Q: An aspartate on a helix crowded with acidic side chains is the landmark of this site. The target is an HMA domain-containing protein from Gemmatimonadota, possibly just one domain of it, and the binder is a nanobody, numbered sequentially along its chain.

Target sequence: MEQVKFKIEGMTCHHCVHAVTSRLAKTPGVKVEDVQIGSATIMRDPALATIDQIEEAIADEGYTASVR

Starting nanobody: QVQLVESGGGLVQAGGSLKVSCAASGRTSRLKTMAWFRQAPGKEREFVSGITRLGRTQYADSVKGRFTISRDNTKNTVSLQMDSLKPEDTAVYYCAASEKYYKYMDPEENYAYWGQGTQVTVSS

Here is the predicted structure of the unmutated complex.
């Protein structure tokens, strides 16, 4: 597994942090290490979870992610 | 660093079909969301349809069931198949692109790259 850090726009409160954490925890091949307002750090299995899939999953929650 | 060029516009009779295409060049590997907007004379530009690199699509209500968006990631093209055309579909159609994914594809402010547009005219 490899560590990836994301900048996340649109996160303004603890509800945002919980929503992103929950969505990422449901994503196959992703382990959540840390989610804070404006950022997320995860471990991913490259064979199961692409960067595109993770970014689109965060977008489905209403936020905008990019790799840092 | 990204250029978008639309093609395929023209004149068609109501009830007809037309396909418009958008070719992306430059640093295209970063383009995650692409969309079509249109602007009729004297009106504000409006969202038509969008598609992500993963294939997720959205459509404006006015075009659902008539228009089909598609994307070829290897050729860096996005196309809009427009069927059952109406005079109300007459507009300049713009290709737009973003380096990010969004829940909703319709806000214009999400798109950093824009083509110059292609004219579609539907006669009655």
């Amino acid at each position: 597994m490899e560590q990836v850090k994301f900048k996340i726009e649109g996160m303004t409160c603890h509800h945002c942090v919980h929503a992103v954490t929950s969505r990422l925890a449901k994503t196959p091949g992703v382990k959540v290490e840390d989610v804070q307002i404006g950022s997320a750090t995860i471990m991913r299995d490259p064979a199961l979870a692409t960067i595109d899939q993770i970014e689109e999953a965060i977008a489905d929650e209403g936020y905008t992610a990019s790799v840092r | 660093q990204v250029q978008l060029v639309e093609s395929g516009g023209g004149l068609v009779q109501a009830g007809g079909s037309l396909k418009v295409s958008c070719a992306a060049s430059g640093r295209t590997s970063r383009l995650k969301t692409m969309a079509w907007f249109r602007q009729a004379p004297g009106k504000e530009r409006e969202f038509v349809s969008g598609i992500t690199r993963l294939g997720r699509t959205q459509y404006a209500d006015s075009v659902k069931g008539r228009f089909t968006i598609s994307r070829d990631n290897t050729k860096n093209t996005v196309s809009l198949q427009m069927d059952s055309l109406k005079p109300e579909d007459t507009a300049v159609y713009y290709c737009a692109a973003s380096e990010k994914y969004y829940k909703y594809m319709d806000p214009e402010e999400n798109y950093a790259y824009w083509g110059q547009g292609t004219q579609v005219t539907v006669s009655s």

How do the two meet?

A: The structures and binding effects are all computed, not measured, so they may be mistaken. The landmark, Asp52, shares its helix with the target's Gln53, Glu55, Glu56, Ala59 and Asp60. The binder's CDR1 and CDR2 face this helix, while CDR3 also reaches the target's Gly62 in a loop and its Glu9 and Thr64 in strands.

Q: What does Tyr101Gly in the binder's CDR3 do?

A: It is predicted to weaken binding greatly. The tyrosine hydrogen-bonds to the target's Asp52 and rests against Asp52, Glu55 and Glu56. With glycine, no reliable bound arrangement emerges. Having no side chain, glycine may leave a gap and loosen the loop.

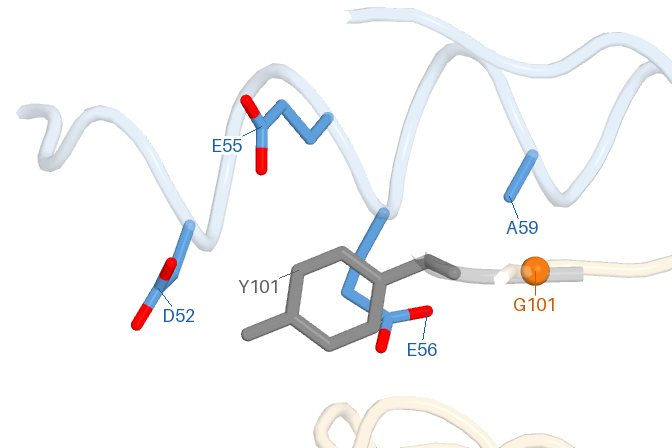
Tyr101Gly beside the target's Asp52, Glu55, Glu56 and Ala59, with the old side chain in gray, the new residue in orange and the target's residues in blue. Each close-up shows one of several predicted models, with close polar atoms joined by dashes; the description keeps to bonds found in a majority of the models.

Q: And Lys32Arg, in CDR1?

A: Predicted affinity stays about level. Lysine forms a salt bridge with the target's Glu55, and arginine's broader charged group reaches both Glu55 and Asp52. The extra bridge brings no clear gain, so the starting design remains the best so far.

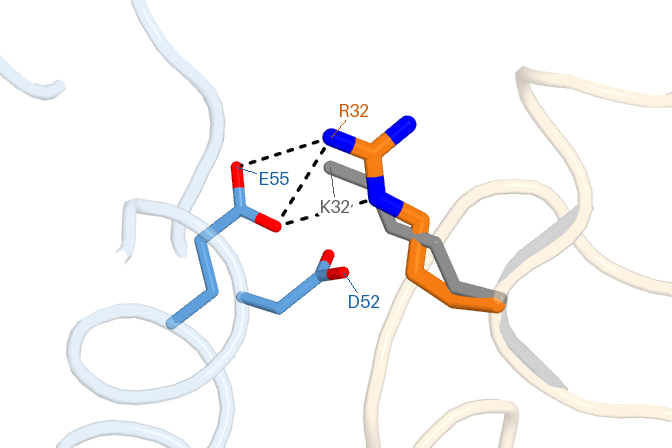
Lys32Arg with the target's Asp52 and Glu55.

Q: What happens with Arg53Ala in CDR2?

A: The mutation is predicted to be harmless, but no improvement, and is not kept. Alanine gives up arginine's salt bridge to the target's Asp52 and makes no lasting contact. The binder's Lys32 picks up a bridge to that aspartate, which may compensate.

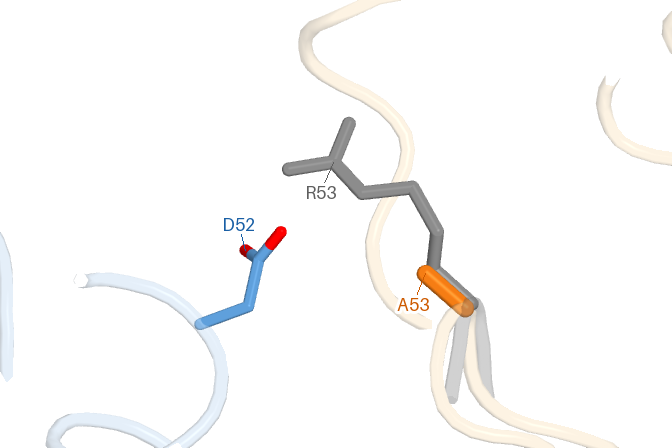
Arg53Ala with the target's Asp52.

Q: How does Tyr101Ala fare?

A: It is predicted to be neutral and is set aside. Tyrosine's hydrogen bond and packing disappear, and alanine only grazes the target's Ala59 and Thr64, while the binder's Lys32 again gains a bridge to Asp52. The ring thus seems dispensable, and glycine's trouble may lie in its flexibility or its lack of even a methyl group.

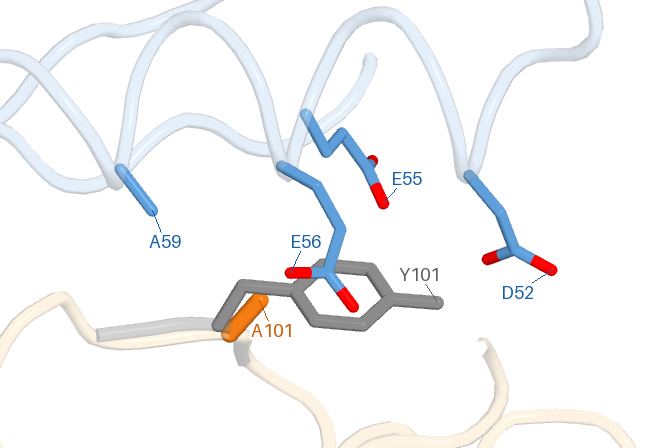
Tyr101Ala with the target's Asp52, Glu55, Glu56 and Ala59.

Q: What about Lys103Arg in CDR3?

A: Affinity is expected to change little. Both side chains lie against the target's Gly62 without forming a salt bridge, so one long, positive residue appears to serve as well as the other. Lysine stays.

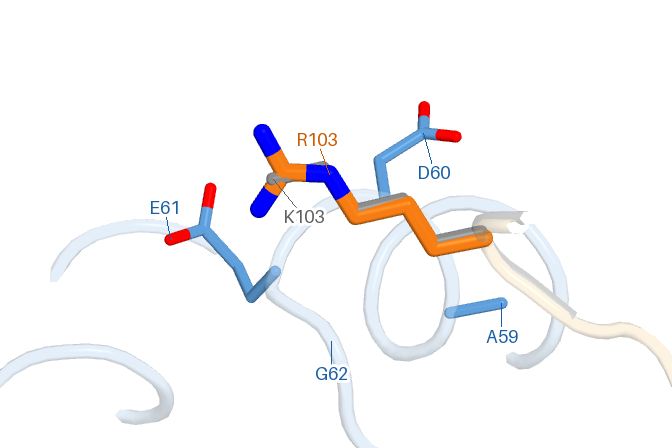
Lys103Arg near the target's Ala59, Asp60, Glu61 and Gly62.

Q: What comes of Tyr101Val?

A: This is predicted to strengthen binding, and it becomes the best design so far. Valine gives up the hydrogen bond to the target's Asp52 and sits against Glu56 and Ala59. Elsewhere in the binder, Lys32 gains a bridge to Asp52, Arg53 presses against that same residue, and Tyr102 meets the target's Thr64. A compact, branched side chain plausibly fits the helix surface while letting its neighbors settle closer.

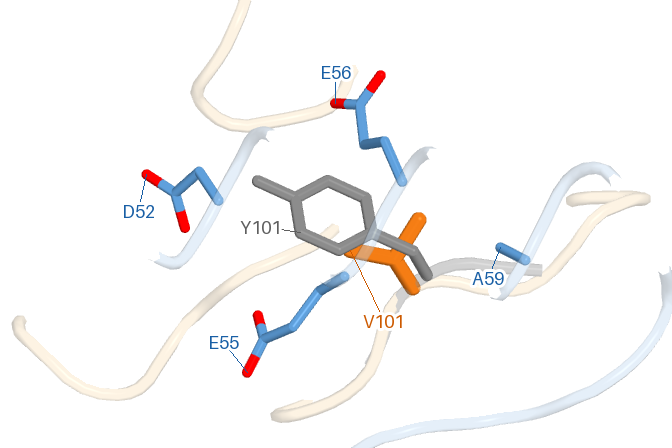
Tyr101Val with the target's Asp52, Glu55, Glu56 and Ala59.

Q: On that background, what does Thr52Ser in the binder's CDR2 do?

A: Predicted affinity rises, and the serine is carried forward. It keeps threonine's hydrogen bond to the target's Glu56 but not its packing there, and the binder's Arg56 loses a salt bridge that it makes to Asp60 in the Val101 design. These losses do not explain the gain.

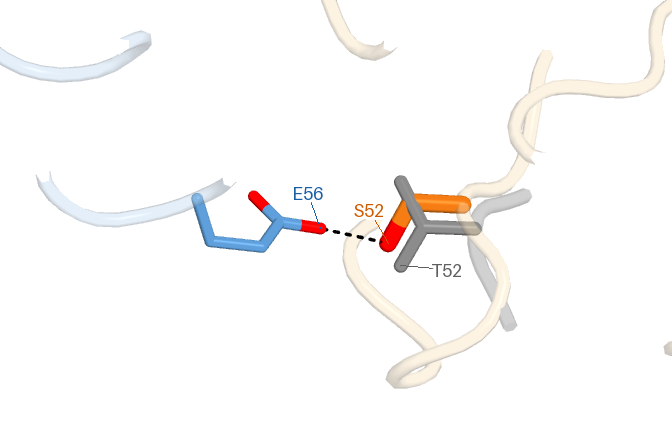
Thr52Ser with the target's Glu56.

Q: Suppose Lys32Gly, Arg53Asp and Lys100Gln come together?

A: The variant is predicted to be severely deleterious. In the best design so far, Lys32 bridges to the target's Asp52 and Glu55, Arg53 to Asp52, and Lys100 in CDR3 to Glu9 while also touching Thr64. The variant has no dependable docked position. Removing three positive charges and adding a negative one probably suits this acidic surface poorly, though no single mutation can be blamed.

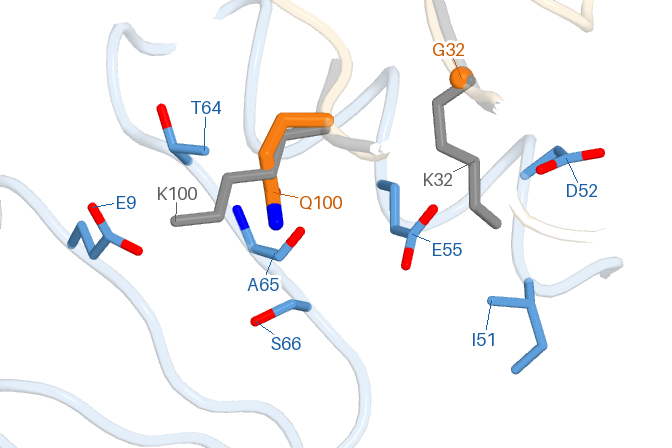
Lys100Gln and Lys32Gly, laid onto the earlier design's pose, with target residues including Glu9, Asp52, Glu55 and Thr64.

Q: What is the effect of Arg53Tyr?

A: It is expected to reduce affinity, so arginine stays. Tyrosine leans on the target's Asp52 in place of the salt bridge. Since alanine is tolerated here in the starting design, the lost charge may not be the whole cause. A bulky ring may also sit awkwardly against the carboxylate.

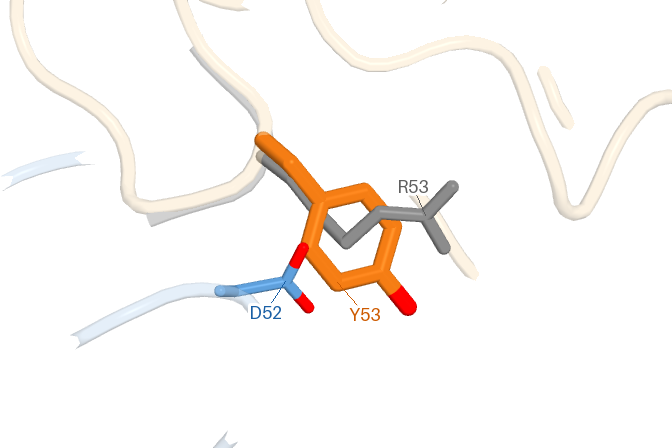
Arg53Tyr with the target's Asp52.

Q: How about Ser52Lys, Leu54Val and Arg56Gly, all in CDR2?

A: Predicted affinity falls sharply. Lys52 replaces serine's hydrogen bond to the target's Glu56 with a salt bridge, but Gly56 loses arginine's bridge to that glutamate. Leucine covers the target's Asp52, Gln53 and Glu56, whereas the shorter valine reaches only Asp52. Thinner packing and a looser loop could both contribute, and the variant is dropped.

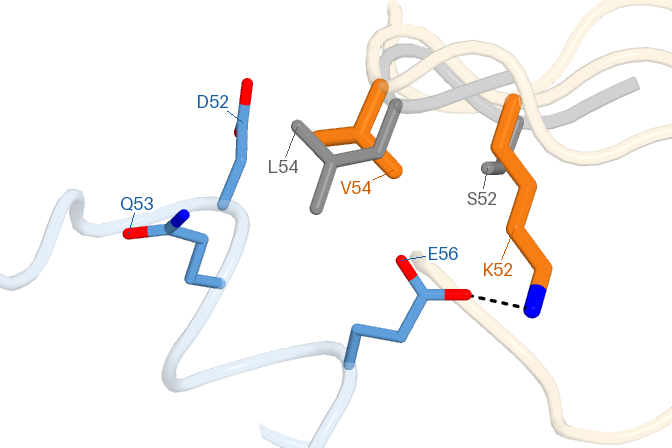
Leu54Val and Ser52Lys with the target's Asp52, Gln53 and Glu56.

Q: Does Arg30Ser in CDR1 change anything?

A: It is predicted to be neutral. Neither residue holds a contact with the target, which suggests that this particular charge contributes little. The best design so far is unchanged.

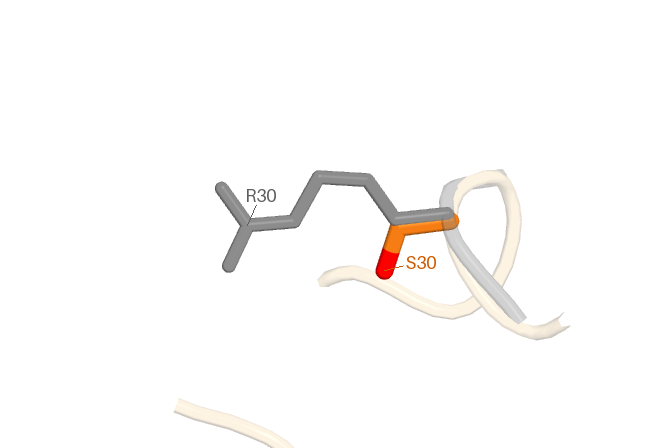
Arg30Ser, with no target residue close enough to be drawn.

Q: And Arg30Ser combined with Lys32Arg and Ser52Tyr?

A: Together they are expected to enhance affinity, and all three enter the best design so far. Position 30 still makes no contact, and Arg32 keeps lysine's bridges to the target's Asp52 and Glu55. Tyr52 lies against the target's Glu56 instead of hydrogen-bonding to it. The binder's Arg56 regains its bridge to Asp60, and Val101 adds contact with Glu55. The first two mutations each look neutral alone, which makes the tyrosine a tempting explanation, but no variant isolates it.

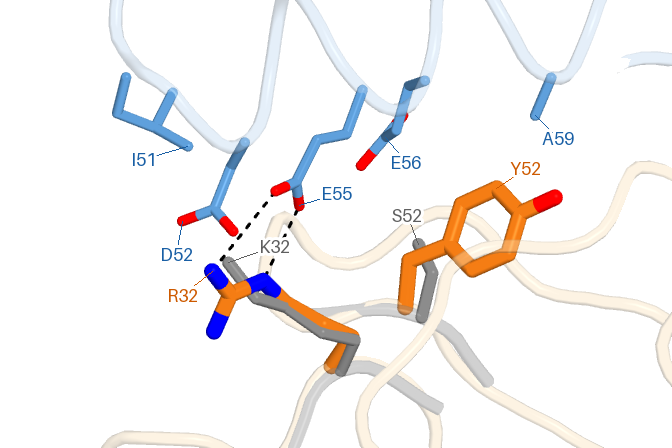
Lys32Arg and Ser52Tyr with the target's Ile51, Asp52, Glu55, Glu56 and Ala59.

Q: From there, what do Arg32Lys, Arg53Tyr and Arg56Ser do?

A: They are predicted to be very harmful and are not adopted. The three arginines form bridges to the target's Asp52, Glu55 and Asp60, and without them the model finds no convincing complex. Lysine serves at position 32 in earlier designs, so the two lost charges are likelier causes. Arg53Tyr is already unfavorable alone, but the shares cannot be separated.

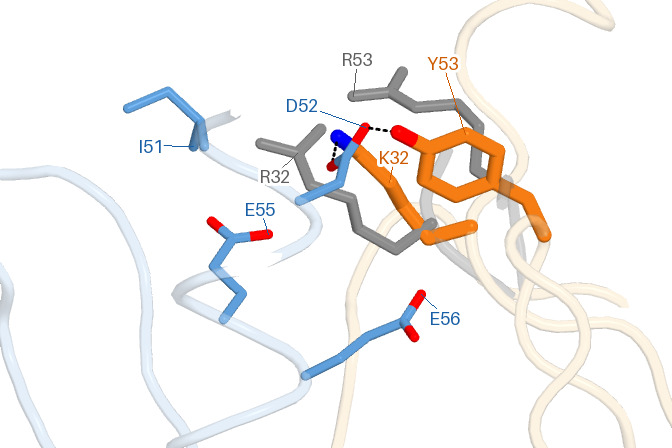
Arg32Lys and Arg53Tyr with the target's Ile51, Asp52, Glu55 and Glu56.

Q: What about Arg32Phe, Val101Ile and Tyr102Asn?

A: Predicted affinity drops steeply, so the best design so far stands. In it, Arg32 pairs with the target's Asp52 and Glu55, Val101 fits against Glu55, Glu56 and Ala59, and Tyr102 covers Thr64. The variant's placement is too uncertain to describe new contacts. Phenylalanine cannot balance two carboxylates, and both CDR3 side chains change shape, so any of the three could be responsible.

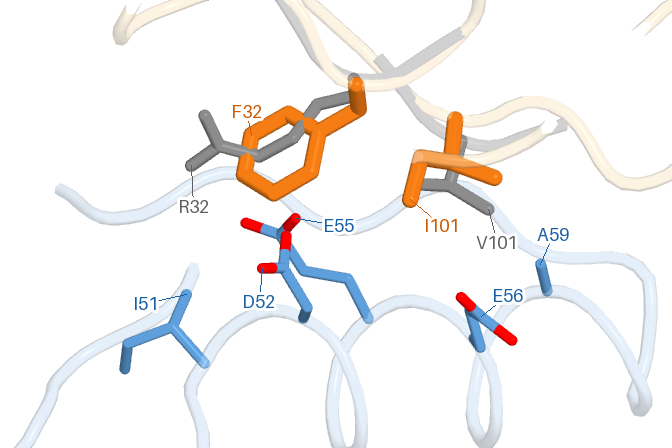
Val101Ile and Arg32Phe, laid onto the earlier design's pose, with the target's Ile51, Asp52, Glu55, Glu56 and Ala59.

Q: And Tyr52Phe, Val101Ile and Tyr102Trp?

A: This set is predicted to weaken binding markedly and is discarded. Phe52 still meets the target's Glu56, and Trp102 still meets Thr64. Ile101 keeps Glu55 and Glu56 but loses Ala59. Such small contact changes hardly account for the drop, although larger CDR3 side chains or the missing tyrosine hydroxyls might matter.

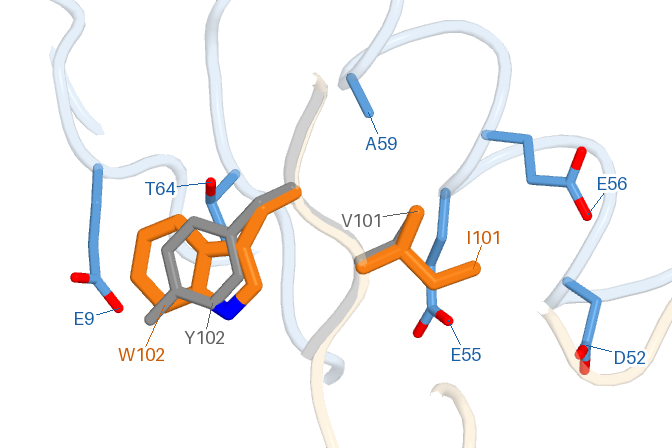
Val101Ile and Tyr102Trp with target residues including Glu55, Glu56, Ala59 and Thr64.

Q: What does Ser29Asp in CDR1 do?

A: It is predicted to be harmless, without any benefit, and is not kept. Neither serine nor aspartate stays in contact with the target, so the negative charge is probably far enough from the acidic helix to be tolerated.

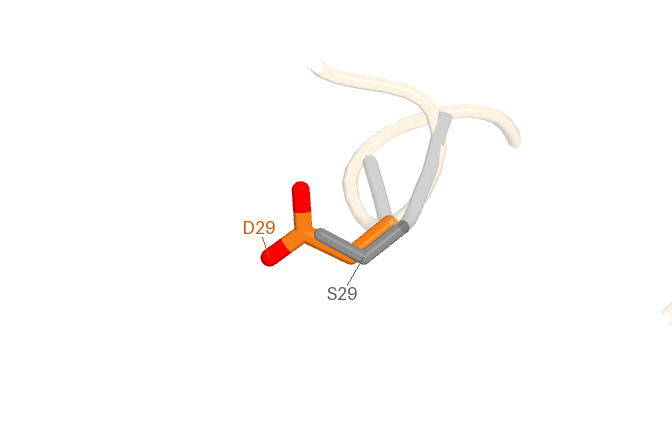
Ser29Asp, with no target residue close enough to be drawn.

Q: Which design comes out best overall?

A: The one carrying Arg30Ser, Lys32Arg, Thr52Tyr (by way of serine) and Tyr101Val. It is predicted to bind far better than the start, with a confidently modelled interface.

Final nanobody: QVQLVESGGGLVQAGGSLKVSCAASGRTSSLRTMAWFRQAPGKEREFVSGIYRLGRTQYADSVKGRFTISRDNTKNTVSLQMDSLKPEDTAVYYCAASEKVYKYMDPEENYAYWGQGTQVTVSS

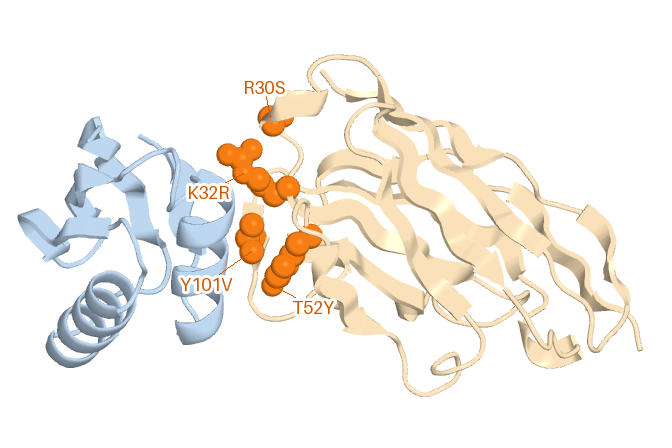
The whole final complex, with the target in pale blue, the binder in pale orange and the side chains that differ from the start as orange spheres.

Q: So what does this target want from a binder?

A: The predictions favor positive charges facing its carboxylates: arginine or lysine at binder position 32 for the target's Asp52 and Glu55, Arg53 for Asp52, Arg56 for Asp60 or Glu56, and Lys100 for Glu9. Among these charges they favor well-fitted packing, with a compact valine at 101 against the helix, Leu54 across the target's Asp52, Gln53 and Glu56, and Tyr102 on Thr64. Support for Arg56, Lys100, Leu54 and Tyr102 comes only from contacts and combined mutations. Binder position 52 accepts either a hydrogen-bonding serine or, in the final combination, a tyrosine against Glu56, while positions 29 and 30 appear permissive.

The predictions argue against glycine at 101, tyrosine at 53, and stripping several interface charges at once. They also counsel caution over enlarging the side chains at 101 and 102 together.